# Changing a minibinder against a PemK-like protein

The binder covers a patch of strands on a PemK-like protein, along with the surrounding loops and part of a helix. This surface offers hydrophobic side chains, exposed backbone groups and a few charges.

Target sequence: MAKYFDPLPAPGDIVWCLFPESVGQPGPKPRPALVLAVAREFKAISIAYGTSQKTDRIYPTEFLIGSSDPNFALTGLSVSTKFDMARQVQIPFNSDWVAKAPGAALNSPLPKLGVLPANLVKAAKEAAAKRK

Starting binder, 88 residues: DSLFPMSREELFRFGSQVMFFTLAVALRKGGRFRSRRGRRLQRLFESGISFEDFKELLRNPRTAREVEDIIREEIPGQEHFKGLVRYL

This is the structural model for those sequences.
């Protein structure tokens, strides 16, 4: 029985997400995802895929949050992470699709890790603009 | 609210995917829809309908409303589900 989280996140939040690998199926392990849009009427979010893998290669639709960024602590991430703005899904903001975020700073049951720092918003927008 | 402007088509896709994923999870958890219209929708998912085909069915407002009703009736915790029809 799915439990909806409250409050809903905001665009730019980073959430701990069971990002789907197969259509209609929550992913097997949670990962960071960047919230792009929030639909209050659906209690749902649009999110972009995040990974700490292969961060030495940043393709045109991706942008990096590097662990050396002076605002890295705001993200709640533990390692350099890239987000693929061409890999988006829309999911309900509930316990089927998002998970309690790890870490002492986020000991609440909420799935929020942190936020995209303001200095990286332009990079995110540029990566999104490269989508076909 | 969004980080980037979203077109009406993008909002429609958003709602359609939320409905598709809500149904897919409920049915994968071994859900058995009880009503005649619910069982018909269940069989459609069991036949392997793609998201893109599902989304195109929802362009008919009567279909979209019926699917919303089925979600509210058949899936525990979704009794207040609403919203897609306003994007049609």
């Amino acid at each position: 029985m799915a439990k909806y989280f409250d409050p809903l996140p905001a665009p730019g939040d980073i959430v701990w997400c069971l990002f789907p690998e197969s259509v209609g199926q929550p992913g097997p392990k949670p990962r960071p995802a960047l919230v792009l849009a929030v639909a209050r009427e659906f209690k749902a979010i649009s999110i972009a895929y995040g990974t700490s893998q292969k961060t030495d290669r940043i393709y045109p639709t991706e942008f990096l949050i590097g662990s050396s960024d002076p605002n890295f602590a705001l993200t709640g991430l533990s390692v350099s992470t890239k987000f693929d703005m061409a890999r988006q899904v829309q999911i309900p903001f509930n316990s089927d699709w998002v998970a309690k975020a790890p870490g002492a700073a986020l000991n609440s049951p909420l799935p929020k890790l942190g936020v995209l720092p303001a200095n990286l918003v332009k990079a995110a927008k540029e990566a999104a603009a490269k989508r076909k | 609210d969004s980080l980037f402007p979203m077109s009406r088509e993008e909002l429609f896709r958003f709602g359609s995917q939320v409905m598709f994923f809500t149904l897919a999870v409920a049915l994968r958890k071994g859900g058995r829809f009880r009503s005649r219209r619910g069982r018909r929708l269940q069989r459609l998912f069991e036949s392997g309908i793609s998201f893109e085909d599902f989304k195109e069915l929802l362009r008919n407002p009567r279909t979209a409303r019926e699917v919303e009703d089925i979600i509210r009736e058949e899936i525990p915790g979704q009794e207040h589900f609403k919203g897609l029809v306003r994007y049609l």

The binder's first helix lies across the patch, with further contacts from loops near both ends of its chain. All structures and binding effects here are computed predictions, with no experimental measurement behind them. Each step alters the template, meaning the best design so far.

## F4V, V25L and R86P

Is this variant predicted to bind more tightly or more loosely than the template?

Prediction: More loosely, so the template stays. Binder Phe4 rests against target Met85, Lys125 and Ala128, a patch the smaller valine only grazes. Binder Leu25 keeps the partners of Val25, while Pro86 gives up the contact with target Glu41. Lost packing is a plausible cause, though no change is isolated.

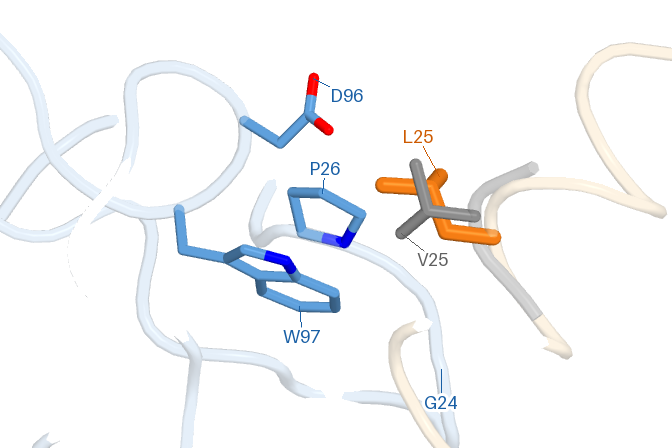
V25L with target Gly24, Pro26, Asp96 and Trp97, showing the old side chain in gray, the new in orange and the target in blue. Dashes in these pictures mark polar contacts in a single prediction; only those that persist from model to model count as bonds in the text.

## F14W, P76W and G83V

What do these changes do to predicted affinity?

Prediction: They lower it sharply and are dropped. Binder Phe14 sits among target residues including Ala37, Ala44, Ile45 and Ser46, whereas binder Pro76 and Gly83 hardly reach the target. Tryptophan may overfill the Phe14 site, but the variant cannot be placed reliably, and any of the changes could be responsible.

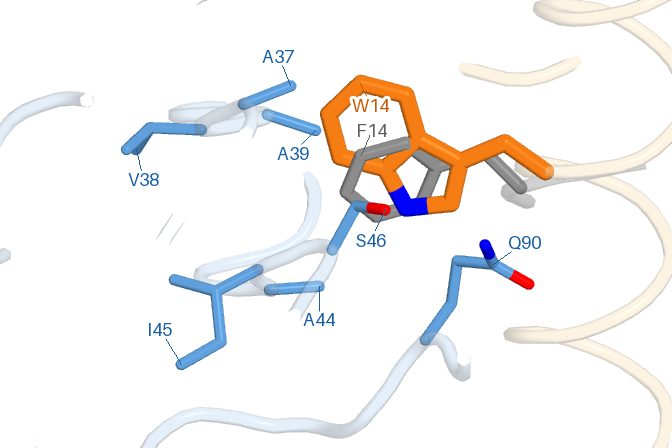
F14W with target Ala37, Val38, Ala39, Ala44, Ile45, Ser46 and Gln90.

## R28W

If you order the R28W variant, should you expect better or worse binding than the template's?

Prediction: Far worse, so binder Arg28 stays. This first-helix arginine lies against target Gln25. With tryptophan, no dependable arrangement of the complex emerges. A flexible, charged side chain may suit this polar spot better than a rigid ring.

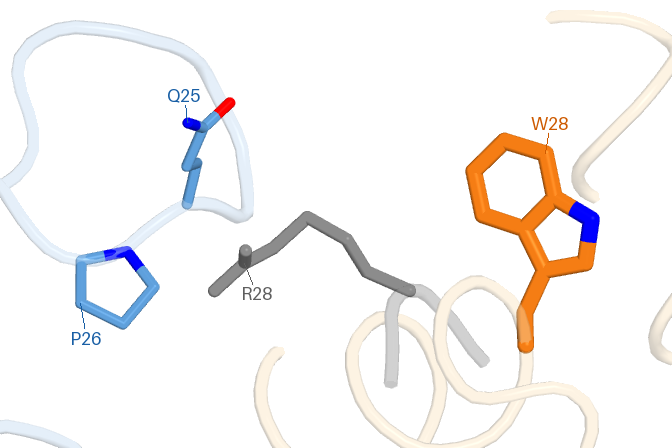
R28W laid onto the earlier design's pose, beside target Gln25 and Pro26.

## G15L

Does G15L leave predicted binding unchanged?

Prediction: No, it goes up, and the variant becomes the template. In the binder's first helix, Gly15 scarcely meets target Phe42, but leucine packs against it. Binder His80 also gains contact with target Tyr4 and a hydrogen bond to the Phe42 backbone. Covering the ring probably helps, as may leucine's greater preference for helices.

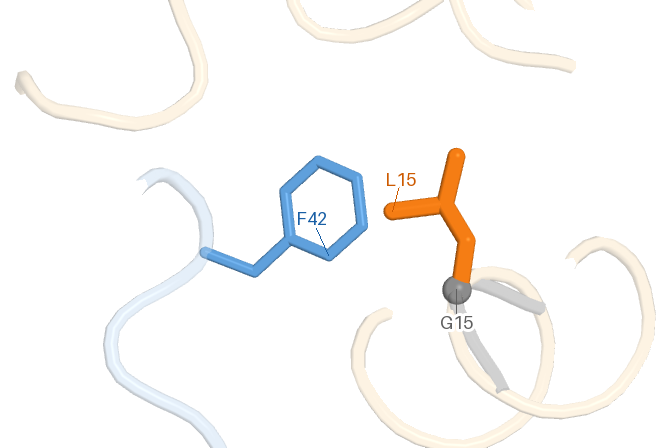
G15L beside target Phe42.

## H80D

Weaker or stronger: modelled binding with H80D?

Prediction: Much weaker, and the change is discarded. From its loop, binder His80 touches target Tyr4, Phe42 and Lys43 and hydrogen-bonds to the Phe42 backbone. Aspartate holds none of these contacts, probably because it is shorter, has no ring and ordinarily cannot donate a side-chain hydrogen bond.

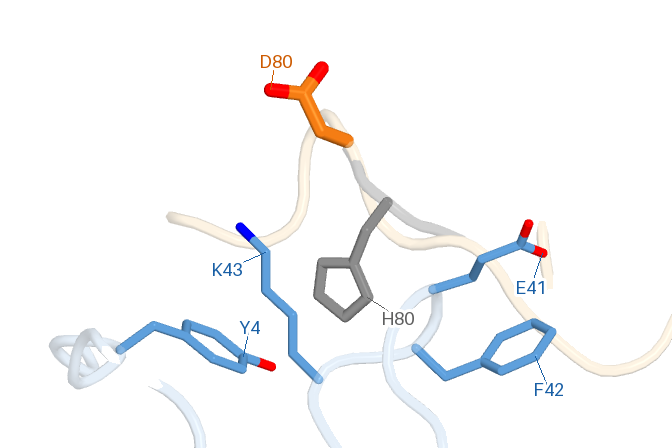
H80D with target Tyr4, Glu41, Phe42 and Lys43.

## F21N

Would swapping the template for the F21N variant improve predicted binding?

Prediction: Yes, and it becomes the new template. Binder Phe21, in the first helix, contacts target Val23, Gly24, Ile91 and Trp97. Asparagine keeps the Trp97 contact and hydrogen-bonds to the backbones of target Gly24 and Gln90. Satisfying these polar groups, which a phenyl ring cannot do, appears to outweigh the lost packing.

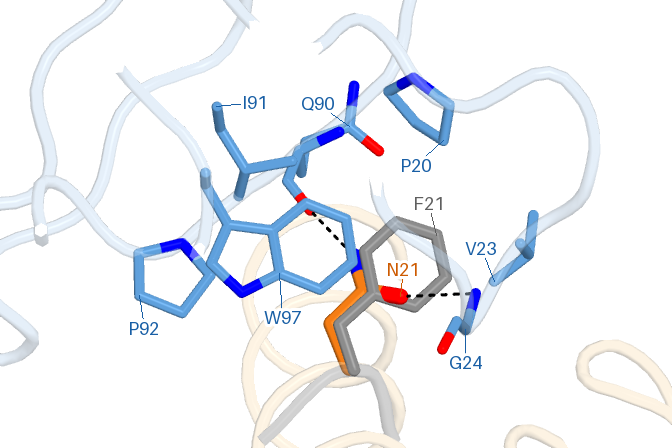
F21N among target residues including Val23, Gly24, Gln90, Ile91 and Trp97.

## R65A

Is the R65A variant expected to be a tighter or looser binder than the template?

Prediction: Neither, and the template is kept. Position 65, in the binder's fourth helix, has no lasting target contact as arginine or alanine, which fits the lack of effect.

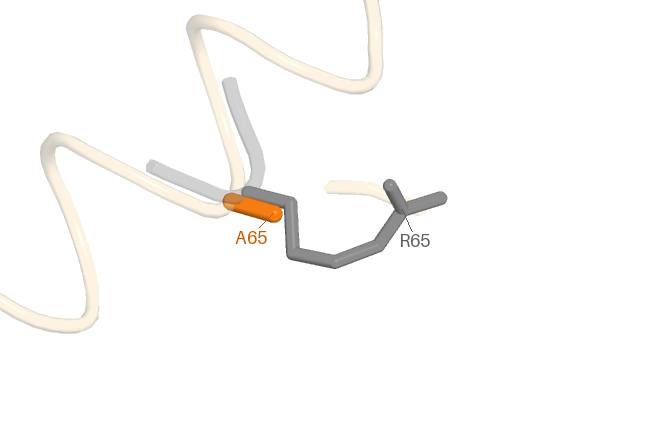
R65A, with no target residue close enough to draw.

## L15G, Q17R and N21F

What does this combination do to computed affinity?

Prediction: It lowers it, so the template stands. Two changes undo the earlier gains: binder Gly15 loses most of the contact with target Phe42, and binder Phe21 trades hydrogen bonds for packing. Binder Arg17 still touches target Gln90 but lacks glutamine's hydrogen bonds to it. The reversions could explain the decline, leaving arginine's own effect unknown.

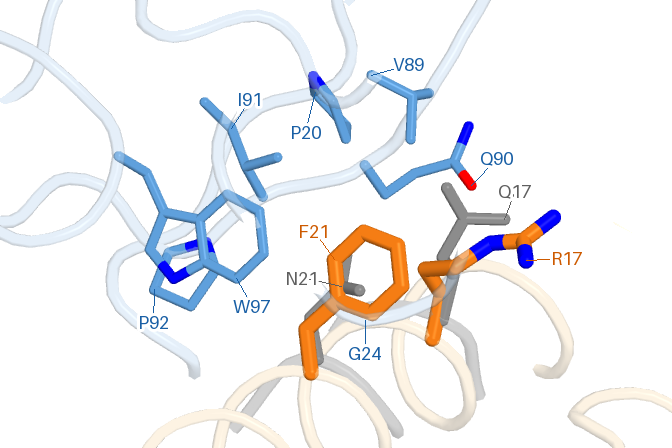
N21F and Q17R with target residues including Gly24, Gln90, Ile91 and Trp97.

## S35G

Would someone ordering S35G get better or worse predicted binding?

Prediction: About the same, and the change is not kept. Neither residue in this binder loop engages the target. Binder Leu84 loses its contact with target Phe42 at no evident cost.

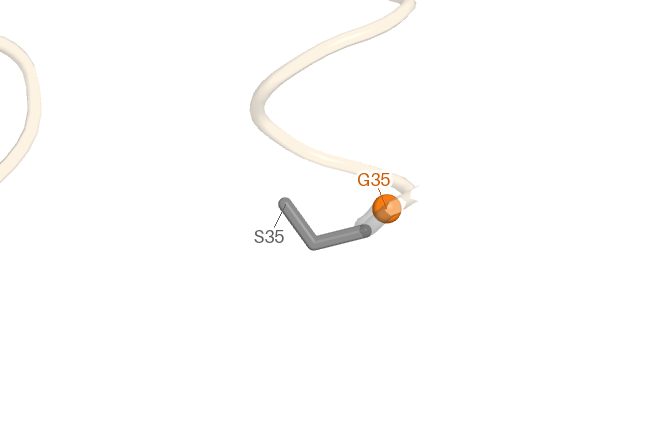
S35G, with no target residue within drawing range.

## D1R, F4V and P76T

Do these changes leave modelled binding as it is?

Prediction: No, it goes down, and they are set aside. Binder Arg1 keeps the backbone hydrogen bond to target Val38 but loses aspartate's salt bridge to target Arg40. Binder Val4 retains only target Ala128 from the patch phenylalanine covers, and binder position 76 shifts from target Met1 to Tyr4. A second setback involving F4V suggests, without proving, that the ring matters.

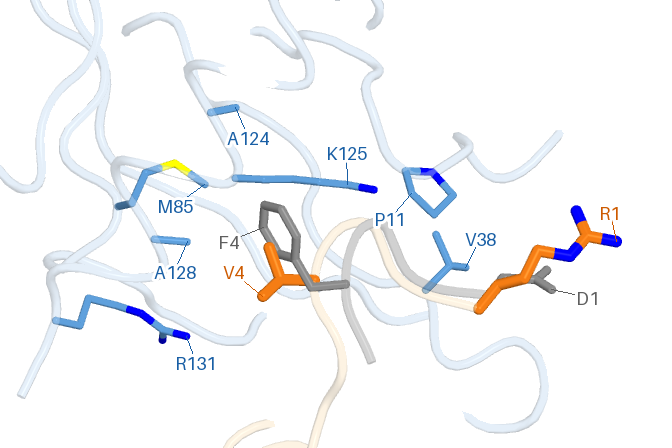
F4V and D1R with target residues including Pro11, Val38, Met85, Lys125 and Ala128.

## P5D, H80L and L84Y

Weaker or stronger: predicted binding with these loop changes?

Prediction: Weaker, so the template remains. Binder Leu80 touches target Phe42 and Lys43 but loses histidine's contact with target Tyr4. Binder Tyr84 meets Phe42 as leucine does, and binder position 5 stays out of contact. Losing histidine is a reasonable suspect given H80D, although the other changes may contribute.

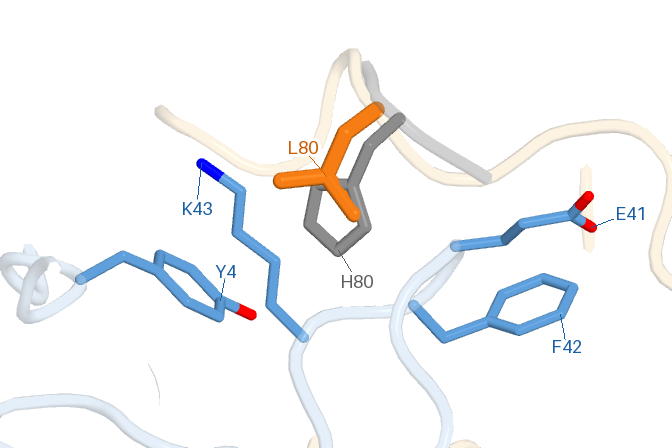
H80L with target Tyr4, Glu41, Phe42 and Lys43.

## D1W, S2I and F20S

Would replacing the template with this variant improve computed binding?

Prediction: No, it is a large setback and is dropped. Binder Trp1 loses both the backbone bond to target Val38 and the salt bridge to target Arg40, while binder position 2 moves from target Ala37 to Pro11. In the first helix, Ser20 gives up phenylalanine's packing against target Val23 and Gly24. Loosening two separate regions may explain the size of the fall.

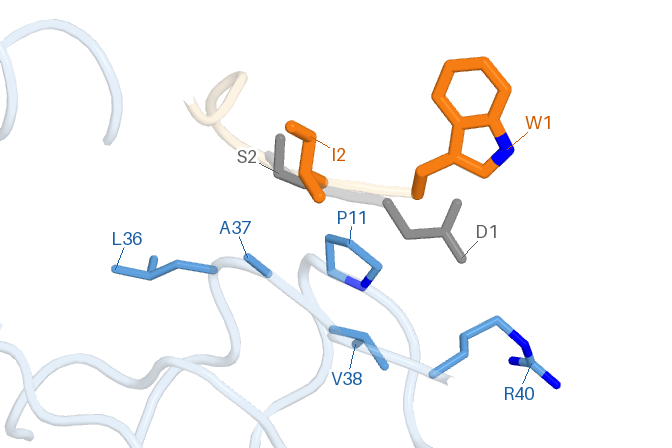
D1W and S2I with target Pro11, Leu36, Ala37, Val38 and Arg40.

## K55A

Relative to the template, is K55A predicted to bind more tightly or more loosely?

Prediction: Neither, so nothing is carried forward. Lys55, in the binder's third helix, makes no persistent target contact, and nor does alanine.

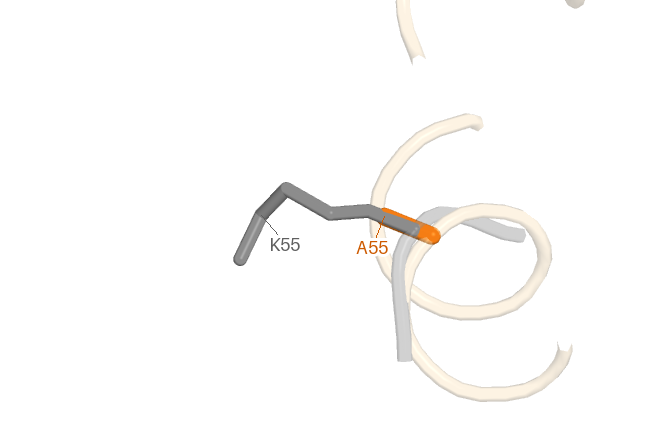
K55A, with no target residue near enough to show.

## R86Y

What does R86Y do to expected affinity?

Prediction: Nothing meaningful, and the template stays. Binder Arg86, in a loop, only brushes target Glu41 in this template, so little seems to be lost when tyrosine fails to engage.

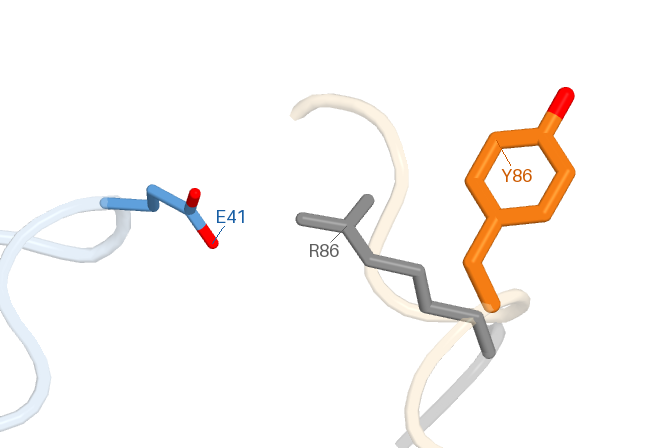
R86Y near target Glu41.

## F4D, N21T and A24S

As a candidate to order, is this variant predicted to bind better or worse than the template?

Prediction: Far worse, and it is not adopted. Binder Asp4 gains a hydrogen bond to target Gln88 and a salt bridge to target Arg131, but sheds most of phenylalanine's packing. Binder Thr21 lacks asparagine's bonds to the target backbone, while binder Ser24 touches target Gly24 as alanine does. Binder Asp1 also loses its bond to target Val38. The new polar contacts apparently cannot repay these losses.

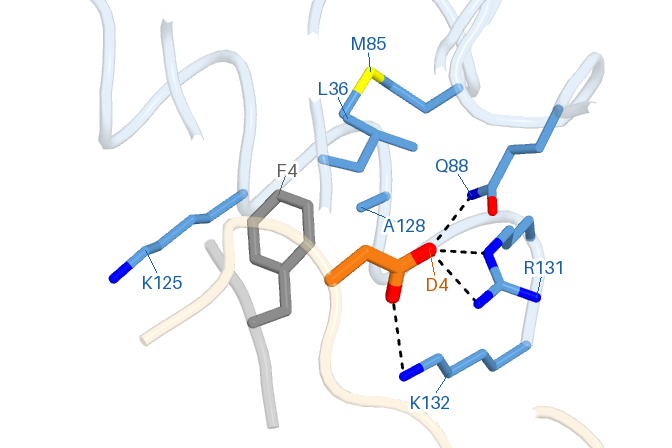
F4D among target residues including Met85, Gln88, Lys125, Ala128 and Arg131.

## T22W

Does T22W leave computed binding unchanged?

Prediction: No, it falls steeply, so binder Thr22 stays. This first-helix threonine grazes target Pro92, whereas tryptophan packs against it and hydrogen-bonds to target Tyr4. However, binder Gln78, His80 and Leu84 lose packing with target Tyr4, Lys43 and Phe42, respectively. The bulky ring may displace that binder loop.

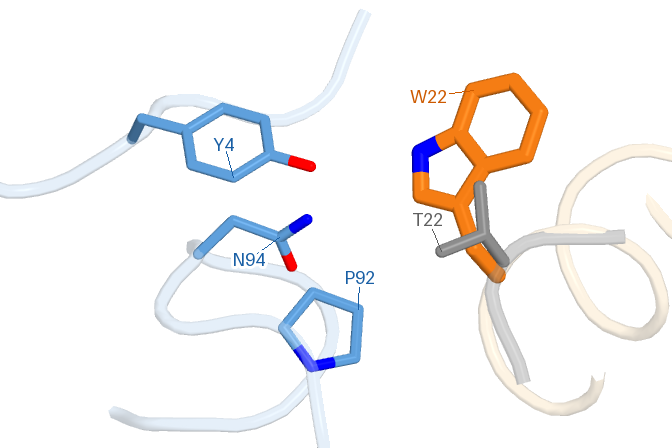
T22W with target Tyr4, Pro92 and Asn94.

## L11K, Q17R and V85A

Weaker or stronger: modelled binding with these changes?

Prediction: Stronger, and all three enter the template. Binder Arg17 keeps glutamine's packing against target Val23 and Gln90 without its hydrogen bonds. Binder positions 11 and 85 have no stable target contact before or after. Along the first helix, Phe14, Val18 and Met19 gain contacts with target Val38, Pro92 and Phe42, respectively, though binder Phe51 and Leu84 lose theirs. The helix may sit more snugly, but no single change can take the credit.

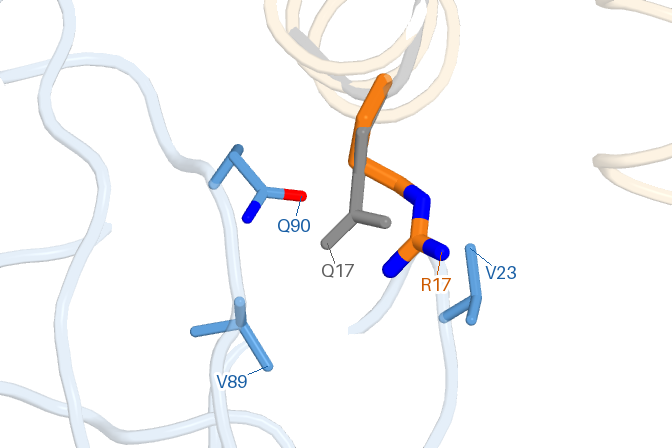
Q17R with target Val23, Val89 and Gln90.

## D1E, L3F and F81L

Would trading the template for this variant improve predicted binding?

Prediction: No, it is a sideways move, and the template holds. Binder Phe3 keeps leucine's contacts and reaches further, to target residues including Leu116, Val121 and Ala124. Binder Glu1 preserves the backbone bond to target Val38, and binder Leu81 still meets target Phe42. Binder Val18 loses target Gln90 and Pro92, so gains and losses may cancel.

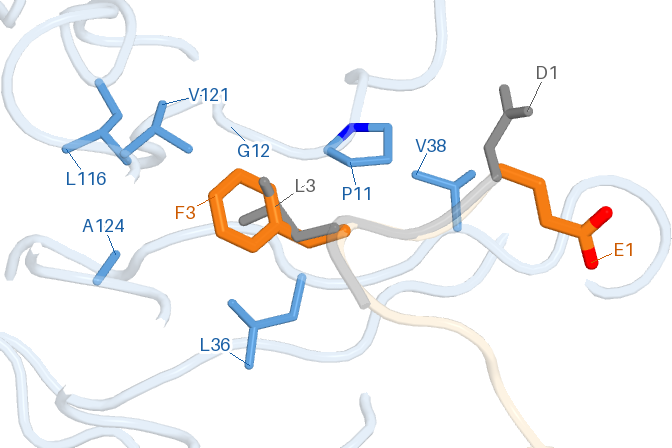
L3F and D1E with target residues including Pro11, Leu36, Val38, Leu116 and Val121.

## D1G

Is the D1G variant modelled as a tighter or looser binder than the template?

Prediction: Neither, and binder Asp1 is retained. Glycine loses the contact with target Pro11 but keeps the backbone hydrogen bond to target Val38, suggesting that the side chain is dispensable in this template.

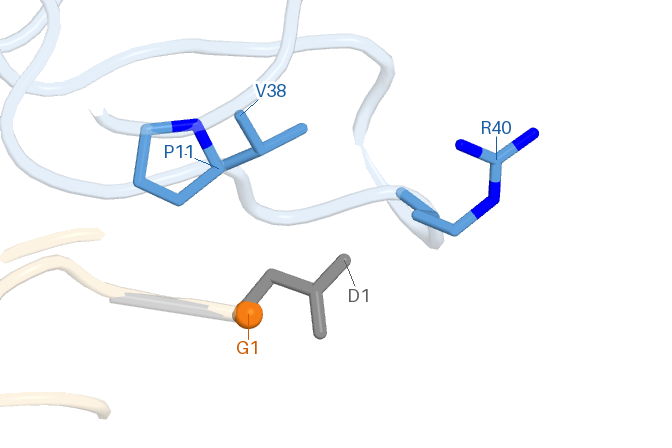
D1G with target Pro11, Val38 and Arg40.

## What this target wants from a binder

The best design carries L11K, G15L, Q17R, F21N and V85A. It is predicted to bind far better than the starting design, and its interface is modelled with confidence.

Final sequence: DSLFPMSREEKFRFLSRVMFNTLAVALRKGGRFRSRRGRRLQRLFESGISFEDFKELLRNPRTAREVEDIIREEIPGQEHFKGLARYL

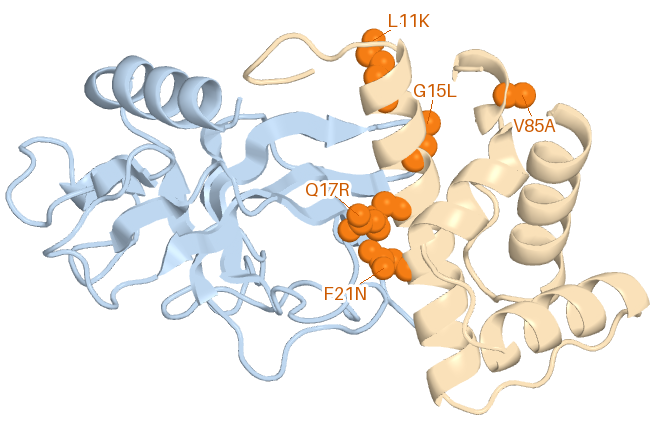
The final complex, with the target pale blue, the binder pale orange and side chains that differ from the start as orange spheres.

In the binder's first helix, the predictions favor a hydrophobic Leu15 against target Phe42 and a compact amide, Asn21, bonding to the backbones of target Gly24 and Gln90. They also favor keeping binder Arg28 beside target Gln25, a small side chain at binder position 22, and binder His80 against target Tyr4, Phe42 and Lys43. Each preference rests on a change made alone.

Combined changes give less certain support for the binder's Phe4, Phe14 and Phe20 as hydrophobic anchors, and for its N-terminal backbone pairing with the target strand at Val38. Binder Arg17 is favored in company with Lys11 and Ala85, but is untested alone.

The predictions argue against tryptophan at binder positions 22 and 28, aspartate at 80 and, more tentatively, shrinking Phe4 or Phe20. Changes made alone away from the interface have little computed effect, and a new contact may bring no benefit if established ones are lost.